# Stepwise swaps in a nanobody against LYR motif-containing protein 2

The target, LYR motif-containing protein 2 from Pezizomycotina: MAFKHFLQRSRVISLYREIIRGTRRIADPNTRAESRRYARDEFERHRDVTDLGHIRYLISTGKTEWQGMERYVDGM

The starting nanobody, numbered sequentially along its chain: QVQLQESGGGLVQAGGSLRLSCAASGTLSSFKALGWYRQAPGKEREFVATILGRFLTKYADSVKGRFTISRDNAKNTVYLQMNSLKPEDTAVYYCAVGRRYGGGRPEDYDYWGQGTQVTVSS

Modelled complex:
């Protein structure tokens, strides 16, 4: 249990860092700040989720979603 | 197939606040773009705010710091919290949803609500 939770937490942190790094490419400082705050709030909203299946689902769908939207960051 | 219904509009004095709601008849979480637009008489429809997926959001310069877009997927609802309202905010407000990510152009959205009137008196 604890080892599987540790692996999922590492993946959550990795995804969060990827998204925050990607938002640094947003040219407009207000859009960048609001998007960064919006993304942070999303991760904070799920901070206390303990069910491994739910955590895995959130990470998987989050990675897929970020990969699909990342190219639009440059036009924001 | 998806119907959107805005509510929460009305008459408010300058400096006041309103919260708009947009109830969706379909599954809101399946859309990649959720947005609010507004249109004043004799003007073109103007971008207000958008959510792109779970991680990105954008606001028009005229509303930043005053308006906040949000969603509640469990209630299938998009919100627009409007604070520090000005007479220039007077318009019909429309919510919109789209299946594609986009930059906030009207053609980036597939479904639109019928609108709710917001009137800000000075």
């Amino acid at each position: 249990m604890a080892f599987k939770h540790f692996l999922q937490r590492s993946r959550v942190i990795s995804l969060y860092r990827e998204i925050i790094r990607g938002t640094r490419r947003i040219a407009d400082p207000n859009t960048r700040a609001e998007s960064r705050r919006y993304a942070r709030d999303e991760f904070e909203r799920h901070r206390d989720v303990t069910d491994l299946g739910h955590i895995r689902y959130l990470i998987s769908t989050g990675k897929t979603e970020w990969q699909g939207m990342e190219r639009y960051v440059d036009g924001m | 197939q998806v119907q959107l219904q805005e509510s929460g509009g009305g008459l408010v004095q300058a400096g006041g606040s309103l919260r708009l709601s947009c109830a969706a008849s379909g599954t809101l979480s399946s859309f990649k773009a959720l947005g609010w637009y507004r249109q004043a008489p004799g003007k073109e429809r103007e971008f207000v705010a958008t959510i792109l997926g779970r991680f990105l959001t954008k606001y028009a310069d005229s509303v930043k710091g005053r308006f906040t877009i949000s969603r509640d997927n469990a209630k299938n609802t998009v919100y627009l919290q409007m604070n520090s309202l000005k007479p220039e905010d007077t318009a019909v407000y429309y919510c919109a949803v789209g299946r594609r990510y986009g930059g906030g152009r009207p053609e980036d959205y597939d479904y639109w609500g019928q609108g709710t009137q917001v009137t800000v008196s000075s």

All structures and changes in binding were computed, not measured in a laboratory.

## Step 1: Y101D

The binder's Tyr101, in CDR3, lay against the target's Gly68, Met69 and Tyr72. Y101D was predicted to reduce affinity, so the starting design remained the running best. Aspartate touched only Met69, which the binder's Phe55 no longer reached. In this setting, the smaller side chain probably left too much surface uncovered.

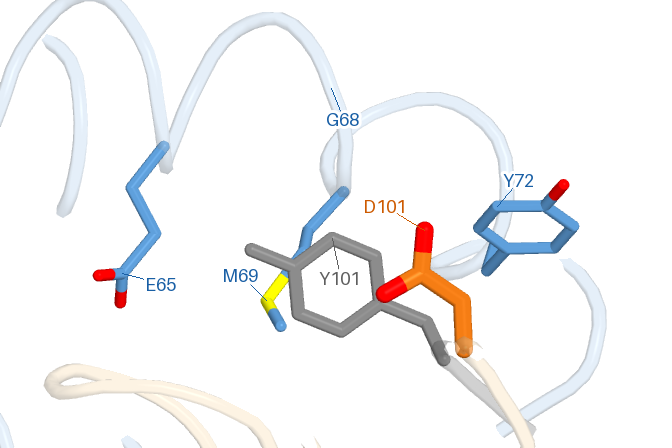
Y101D beside target Glu65, Gly68, Met69 and Tyr72, with the old side chain gray, the new one orange and target residues blue. In every panel, a dashed line is a polar contact in that particular model; the text goes by what most predictions agree on, which may be fewer bonds.

## Step 2: R54I

The binder's Arg54, in CDR2, touched the target's Glu42, hydrogen-bonded to Thr61 and Glu65, and formed a salt bridge with Glu65. The R54I variant was predicted to bind far less avidly than the running best. No reliable pose emerged, perhaps because short, branched isoleucine lacked arginine's reach.

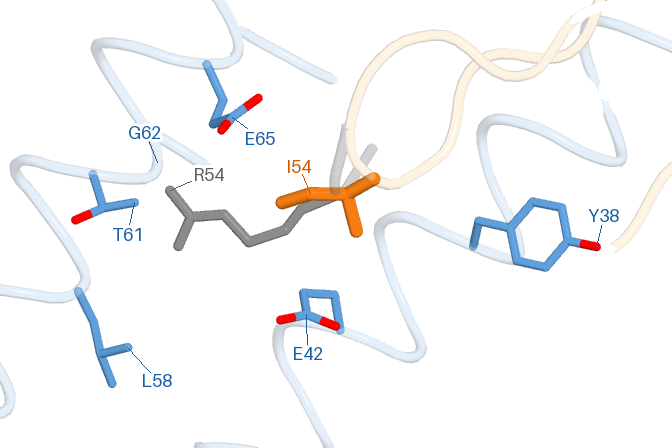
R54I with target Glu42, Thr61 and Glu65.

## Step 3: L56Y

The binder's Leu56, in CDR2, nestled against the target's Trp66, Met69 and Met76. Adding L56Y was expected to make binding much weaker. Tyrosine kept those partners, reached Ile19, Thr23, Ser35 and Val73, and hydrogen-bonded to the Ile19 backbone. However, the binder's Phe55 lost Trp66 and Met69, and its Arg54 lost packing against Thr61, suggesting that the ring displaced its neighbors.

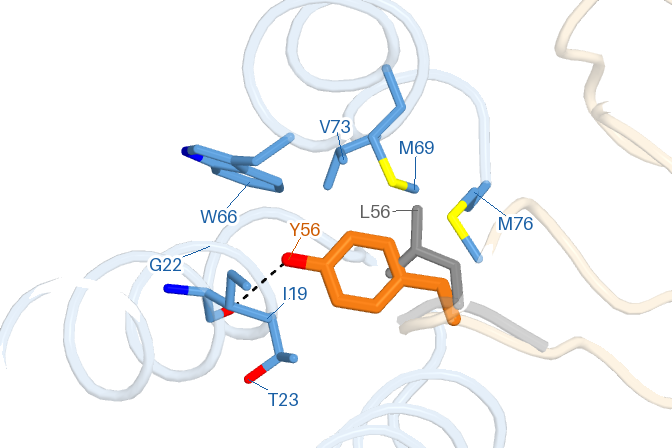
L56Y with target Ile19, Thr23, Trp66, Met69, Val73 and Met76.

## Step 4: L56N

L56N put a small polar amide where the binder's leucine met the target's Trp66, Met69 and Met76. The swap was modelled as strongly affinity-reducing. The complex could not be placed with confidence, plausibly because asparagine is costly to bury among hydrophobic side chains.

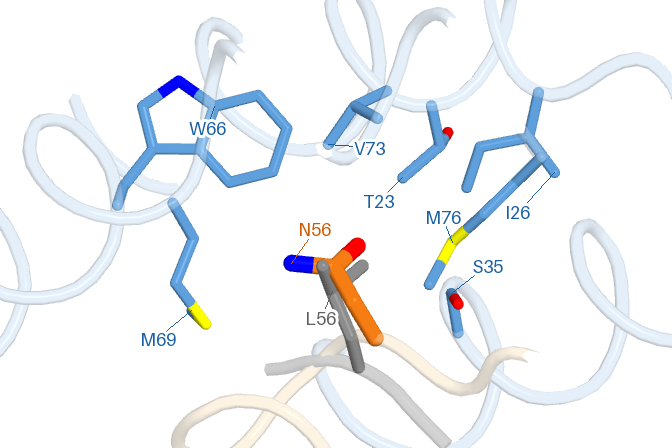
L56N with target Trp66, Met69 and Met76.

## Step 5: R54N

R54N shortened the binder side chain that spanned the target's Glu42, Thr61 and Glu65. The variant was predicted to bind far less avidly than the running best. Its pose was uncertain. Asparagine can form hydrogen bonds, but was probably too short to fill arginine's place.

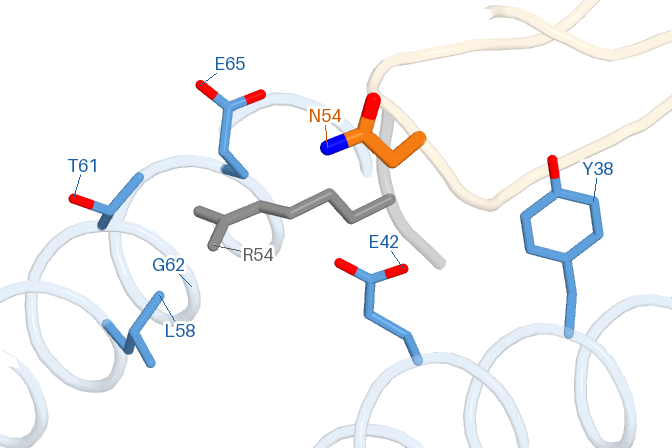
R54N with target Glu42, Thr61 and Glu65.

## Step 6: G103P

The binder's Gly103, in CDR3, had no consistent contact with the target. Adding G103P was expected to tighten binding, and this variant became the running best. Proline touched the target's Gly75, and the binder's Lys58 gained a hydrogen bond to the backbone of target Met76, although Leu56 lost contact with that residue. Proline restricts backbone motion, so it may have steadied the loop as well as adding surface.

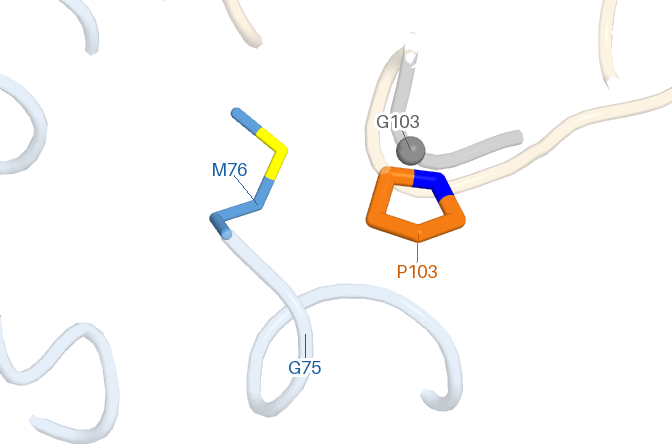
G103P with target Gly75 and Met76.

## Step 7: I51W

The binder's Ile51, in CDR2, rested against the target's Tyr38. In the complex, I51W was computed to reduce affinity sharply. Tryptophan still touched Tyr38. Elsewhere, the binder's Arg54 gained a salt bridge to target Glu42, while Lys58 lost its bond to target Met76. These shifts did not explain so large a drop, though the bulky ring may have strained the loop.

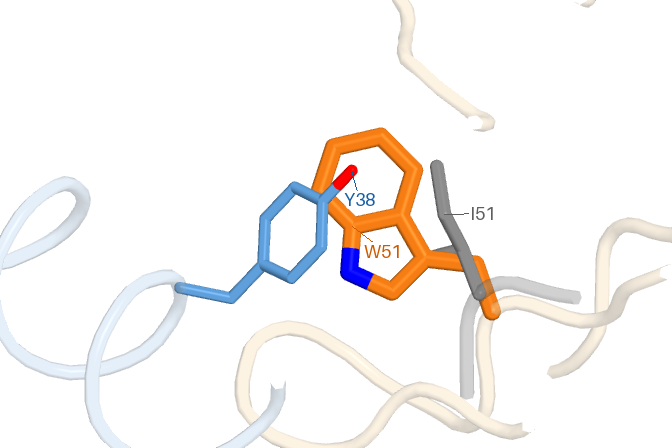
I51W with target Tyr38.

## Step 8: Y101F

Y101F removed the hydroxyl from the binder's tyrosine, which sat against the target's Gly68, Met69 and Tyr72. The variant was expected to bind less avidly than the running best. Phenylalanine kept those partners and also touched Glu65, while the binder's Leu56 regained target Met76 and Phe55 lost Met69. The contacts offered no clear reason for the decline.

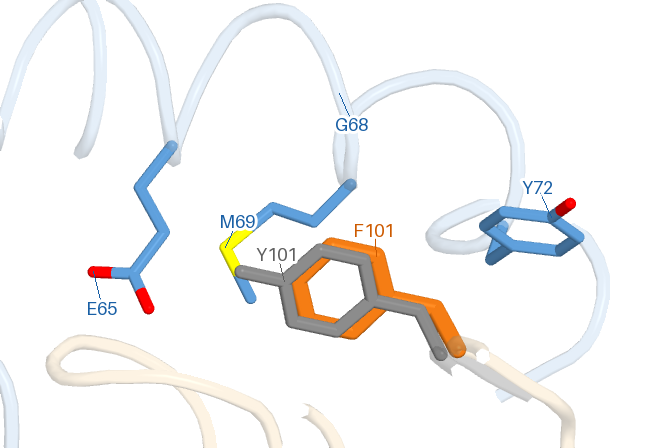
Y101F with target Glu65, Gly68, Met69 and Tyr72.

## Step 9: R54Q

R54Q placed a neutral amide where the binder's arginine engaged the target's Glu42, Thr61 and Glu65. Adding it was predicted to weaken binding greatly. No trustworthy pose was found. Although longer than asparagine, glutamine apparently still could not substitute for arginine's extended chain.

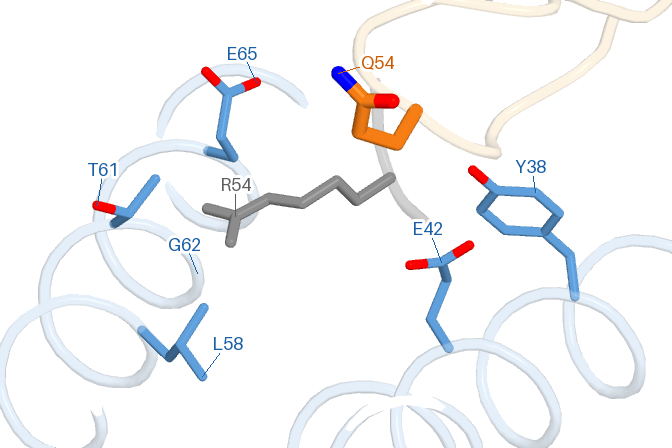
R54Q with target Glu42, Thr61 and Glu65.

## Step 10: G53L

The binder's Gly53, in CDR2, hydrogen-bonded through its backbone to the target's Tyr38. G53L was modelled as a strongly affinity-reducing change. The binder had no dependable placement. Glycine permits tight turns and close approaches, either of which leucine may have prevented.

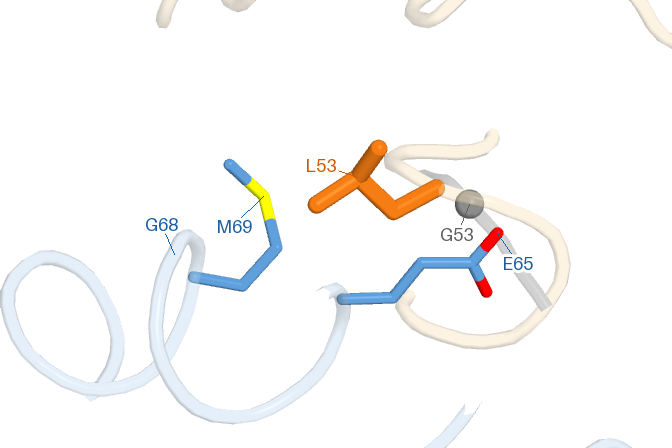
G53L with target Glu65, Gly68 and Met69.

## Step 11: R54H

R54H introduced a ring where the binder's arginine met the target's Glu42, Thr61 and Glu65. The variant was expected to bind far less avidly than the running best. Histidine touched Glu42 and hydrogen-bonded to Glu65, but lost the salt bridge and all contact with Thr61. The binder's Leu52 and Lys58 also lost interactions with target Met76. Insufficient reach was again a plausible cause.

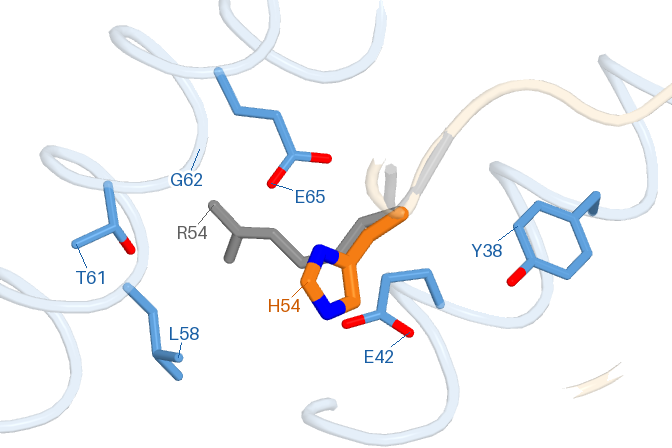
R54H with target Glu42, Thr61 and Glu65.

## Step 12: F55M

The binder's Phe55, in CDR2, sat among the target's Ile19, Ala39, Phe43, Gly62, Trp66 and Met69. Adding F55M was predicted to make binding much weaker. The resulting pose was unreliable. Methionine is also hydrophobic, which suggested that this pocket needed the shape and rigidity of a ring.

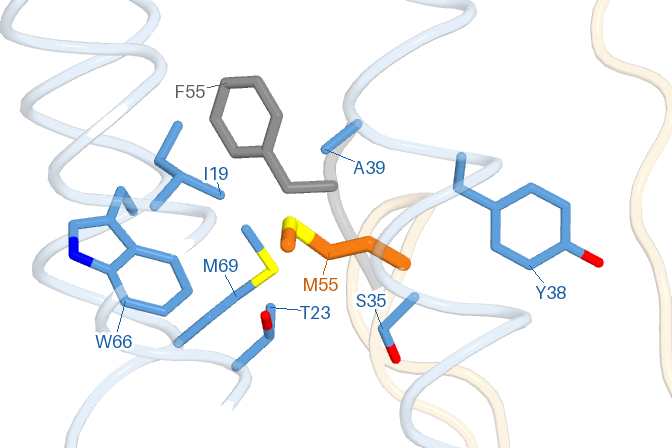
F55M with target Ile19, Ala39, Trp66 and Met69.

## Step 13: Y59R

The binder's Tyr59, in CDR2, leaned against the target's Glu34. Y59R was computed to enhance affinity and joined G103P in the running best. Arginine formed a salt bridge with Glu34, so the gain probably came from giving an acidic residue a positive partner.

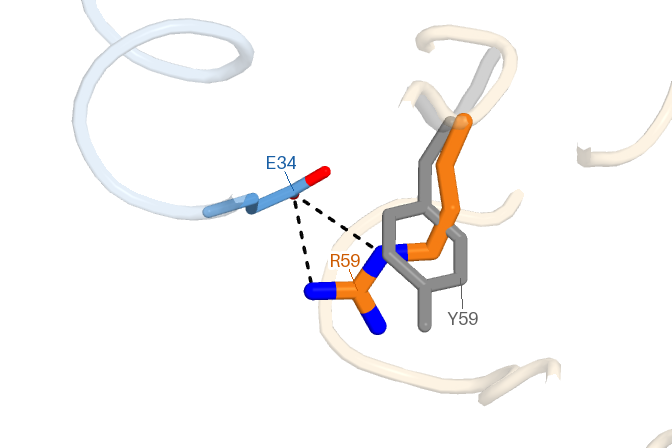
Y59R with target Glu34.

## Step 14: Y101D

Y101D was tried again, now with Pro103 and Arg59 in the binder and its Tyr101 touching the target's Glu65, Gly68, Met69 and Tyr72. The variant was predicted to bind more avidly than the running best, and replaced it.

Aspartate no longer touched Glu65, and the binder's Lys58 lost its hydrogen bond to target Met76. Unlike in step 1, however, aspartate held Gly68 and Tyr72 as well as Met69. Nearby Pro103 may have positioned it better, but that effect was not separated from Arg59's. The contacts alone did not explain its advantage over tyrosine.

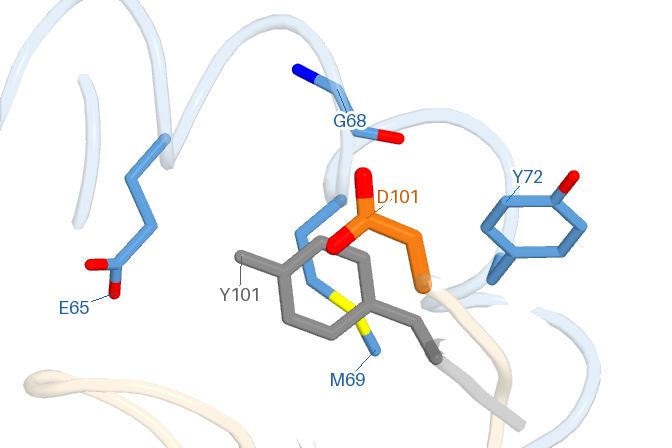
Y101D with target Glu65, Gly68, Met69 and Tyr72.

## Step 15: R54M

R54M removed the charge from the binder residue that touched the target's Glu42, hydrogen-bonded to Thr61 and formed a salt bridge with Glu65. Adding it was expected to leave binding about the same, and Arg54 stayed.

Methionine lay along Thr61, Gly62 and Glu65 without polar bonds. The binder's Phe55 gained target Trp66, Leu56 lost Met69, and Asp101 came near the like-charged Glu65. A long, flexible, nonpolar chain could apparently stand in for arginine, although the other swaps here had been made in earlier designs.

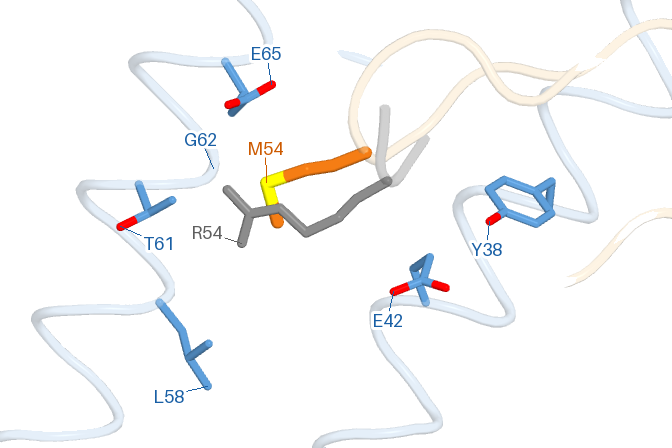
R54M with target Thr61, Gly62 and Glu65.

## Step 16: G102N

The binder's Gly102, in CDR3, only grazed the target's Met69 and Tyr72. G102N was predicted to reduce affinity sharply. Asparagine found no consistent partner. The binder's Lys32 gained target Met69, but Leu56 lost it, Asp101 lost Gly68 and Pro103 lost Gly75. The loop probably needed glycine's backbone freedom to sit against the target.

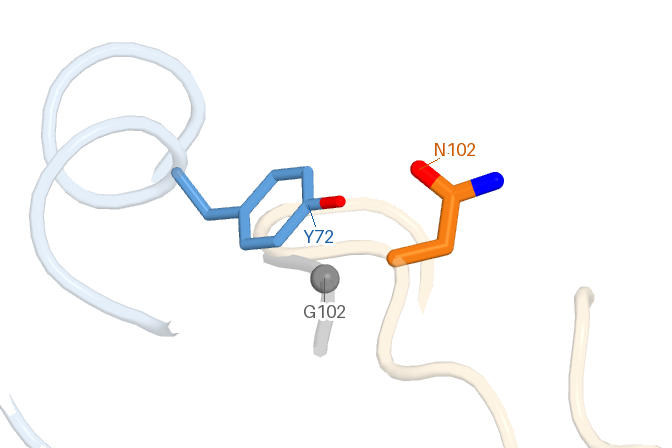
G102N with target Tyr72.

## Step 17: D101R

D101R reversed the charge of the binder residue facing the target's Gly68, Met69 and Tyr72. The variant was expected to bind about as well as the running best, and Asp101 was kept. Arginine touched the same residues, while the binder's Arg54 lost its salt bridge and backbone hydrogen bond to target Glu65, and Leu52 lost Met69. Neither a negative charge at 101 nor that salt bridge seemed essential in this design.

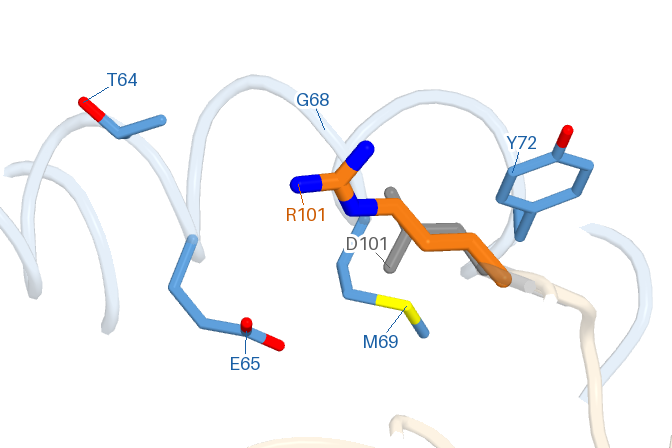
D101R with target Glu65, Gly68, Met69 and Tyr72.

## Step 18: R59Y

R59Y restored tyrosine where the binder's Arg59 formed a salt bridge with the target's Glu34. Adding it was predicted to weaken binding, so Arg59 stayed. Tyrosine merely rested against Glu34, and the binder's Leu56 lost target Met69. This reversal supported charge pairing as the reason for the gain in step 13.

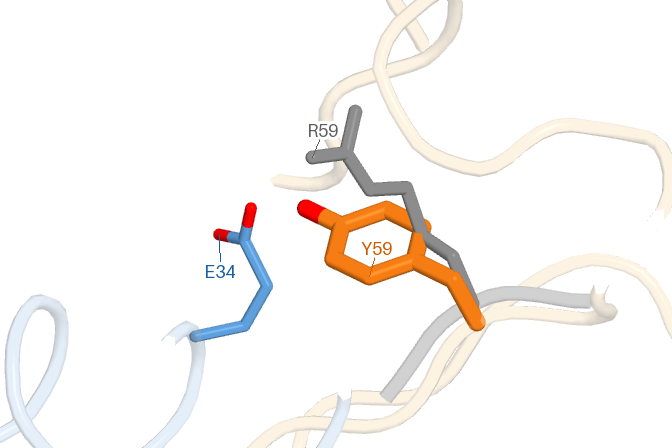
R59Y with target Glu34.

## Step 19: I51V

I51V trimmed one carbon from the binder's isoleucine beside the target's Tyr38. The change was modelled as affinity-neutral and was not carried forward. Valine kept the Tyr38 contact, suggesting that a compact, branched side chain was enough where tryptophan had fared poorly.

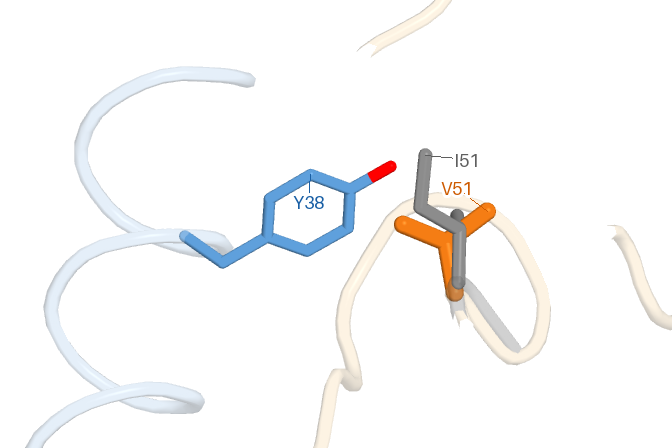
I51V with target Tyr38.

## The final design

The best design overall carried Y59R, Y101D and G103P. It had a confidently modelled interface and was predicted to bind far better than the starting nanobody.

Its sequence: QVQLQESGGGLVQAGGSLRLSCAASGTLSSFKALGWYRQAPGKEREFVATILGRFLTKRADSVKGRFTISRDNAKNTVYLQMNSLKPEDTAVYYCAVGRRDGPGRPEDYDYWGQGTQVTVSS

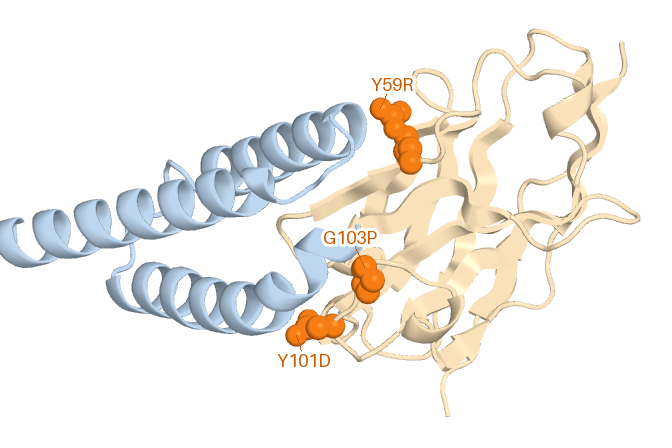
The final complex, with the target pale blue, the binder pale orange and the side chains changed by Y59R, Y101D and G103P as orange spheres.

## What this target wanted from a binder

CDR2 carried most of the interface. The predictions favored the binder's aromatic Phe55 in the pocket by target Ile19, Ala39 and Phe43, and its medium-sized, hydrophobic Leu56 against Trp66, Met69 and Met76. Binder position 54 suited long, flexible arginine or methionine along target Thr61 and Glu65. Position 51 suited isoleucine or valine against target Tyr38, and position 59 a positive charge opposite Glu34.

In CDR3, the predictions favored proline at 103, near target Gly75. Position 101 depended on context: with Pro103 and Arg59 present, aspartate outdid tyrosine, and arginine did about as well as aspartate.

The predictions argued against replacing binder Gly53 or Gly102, adding bulky rings at 51 or 56, burying an amide at 56, removing the ring at 55, or using isoleucine, asparagine, glutamine or histidine at 54. Extra contacts alone did not ensure tighter predicted binding, particularly when neighboring residues lost theirs.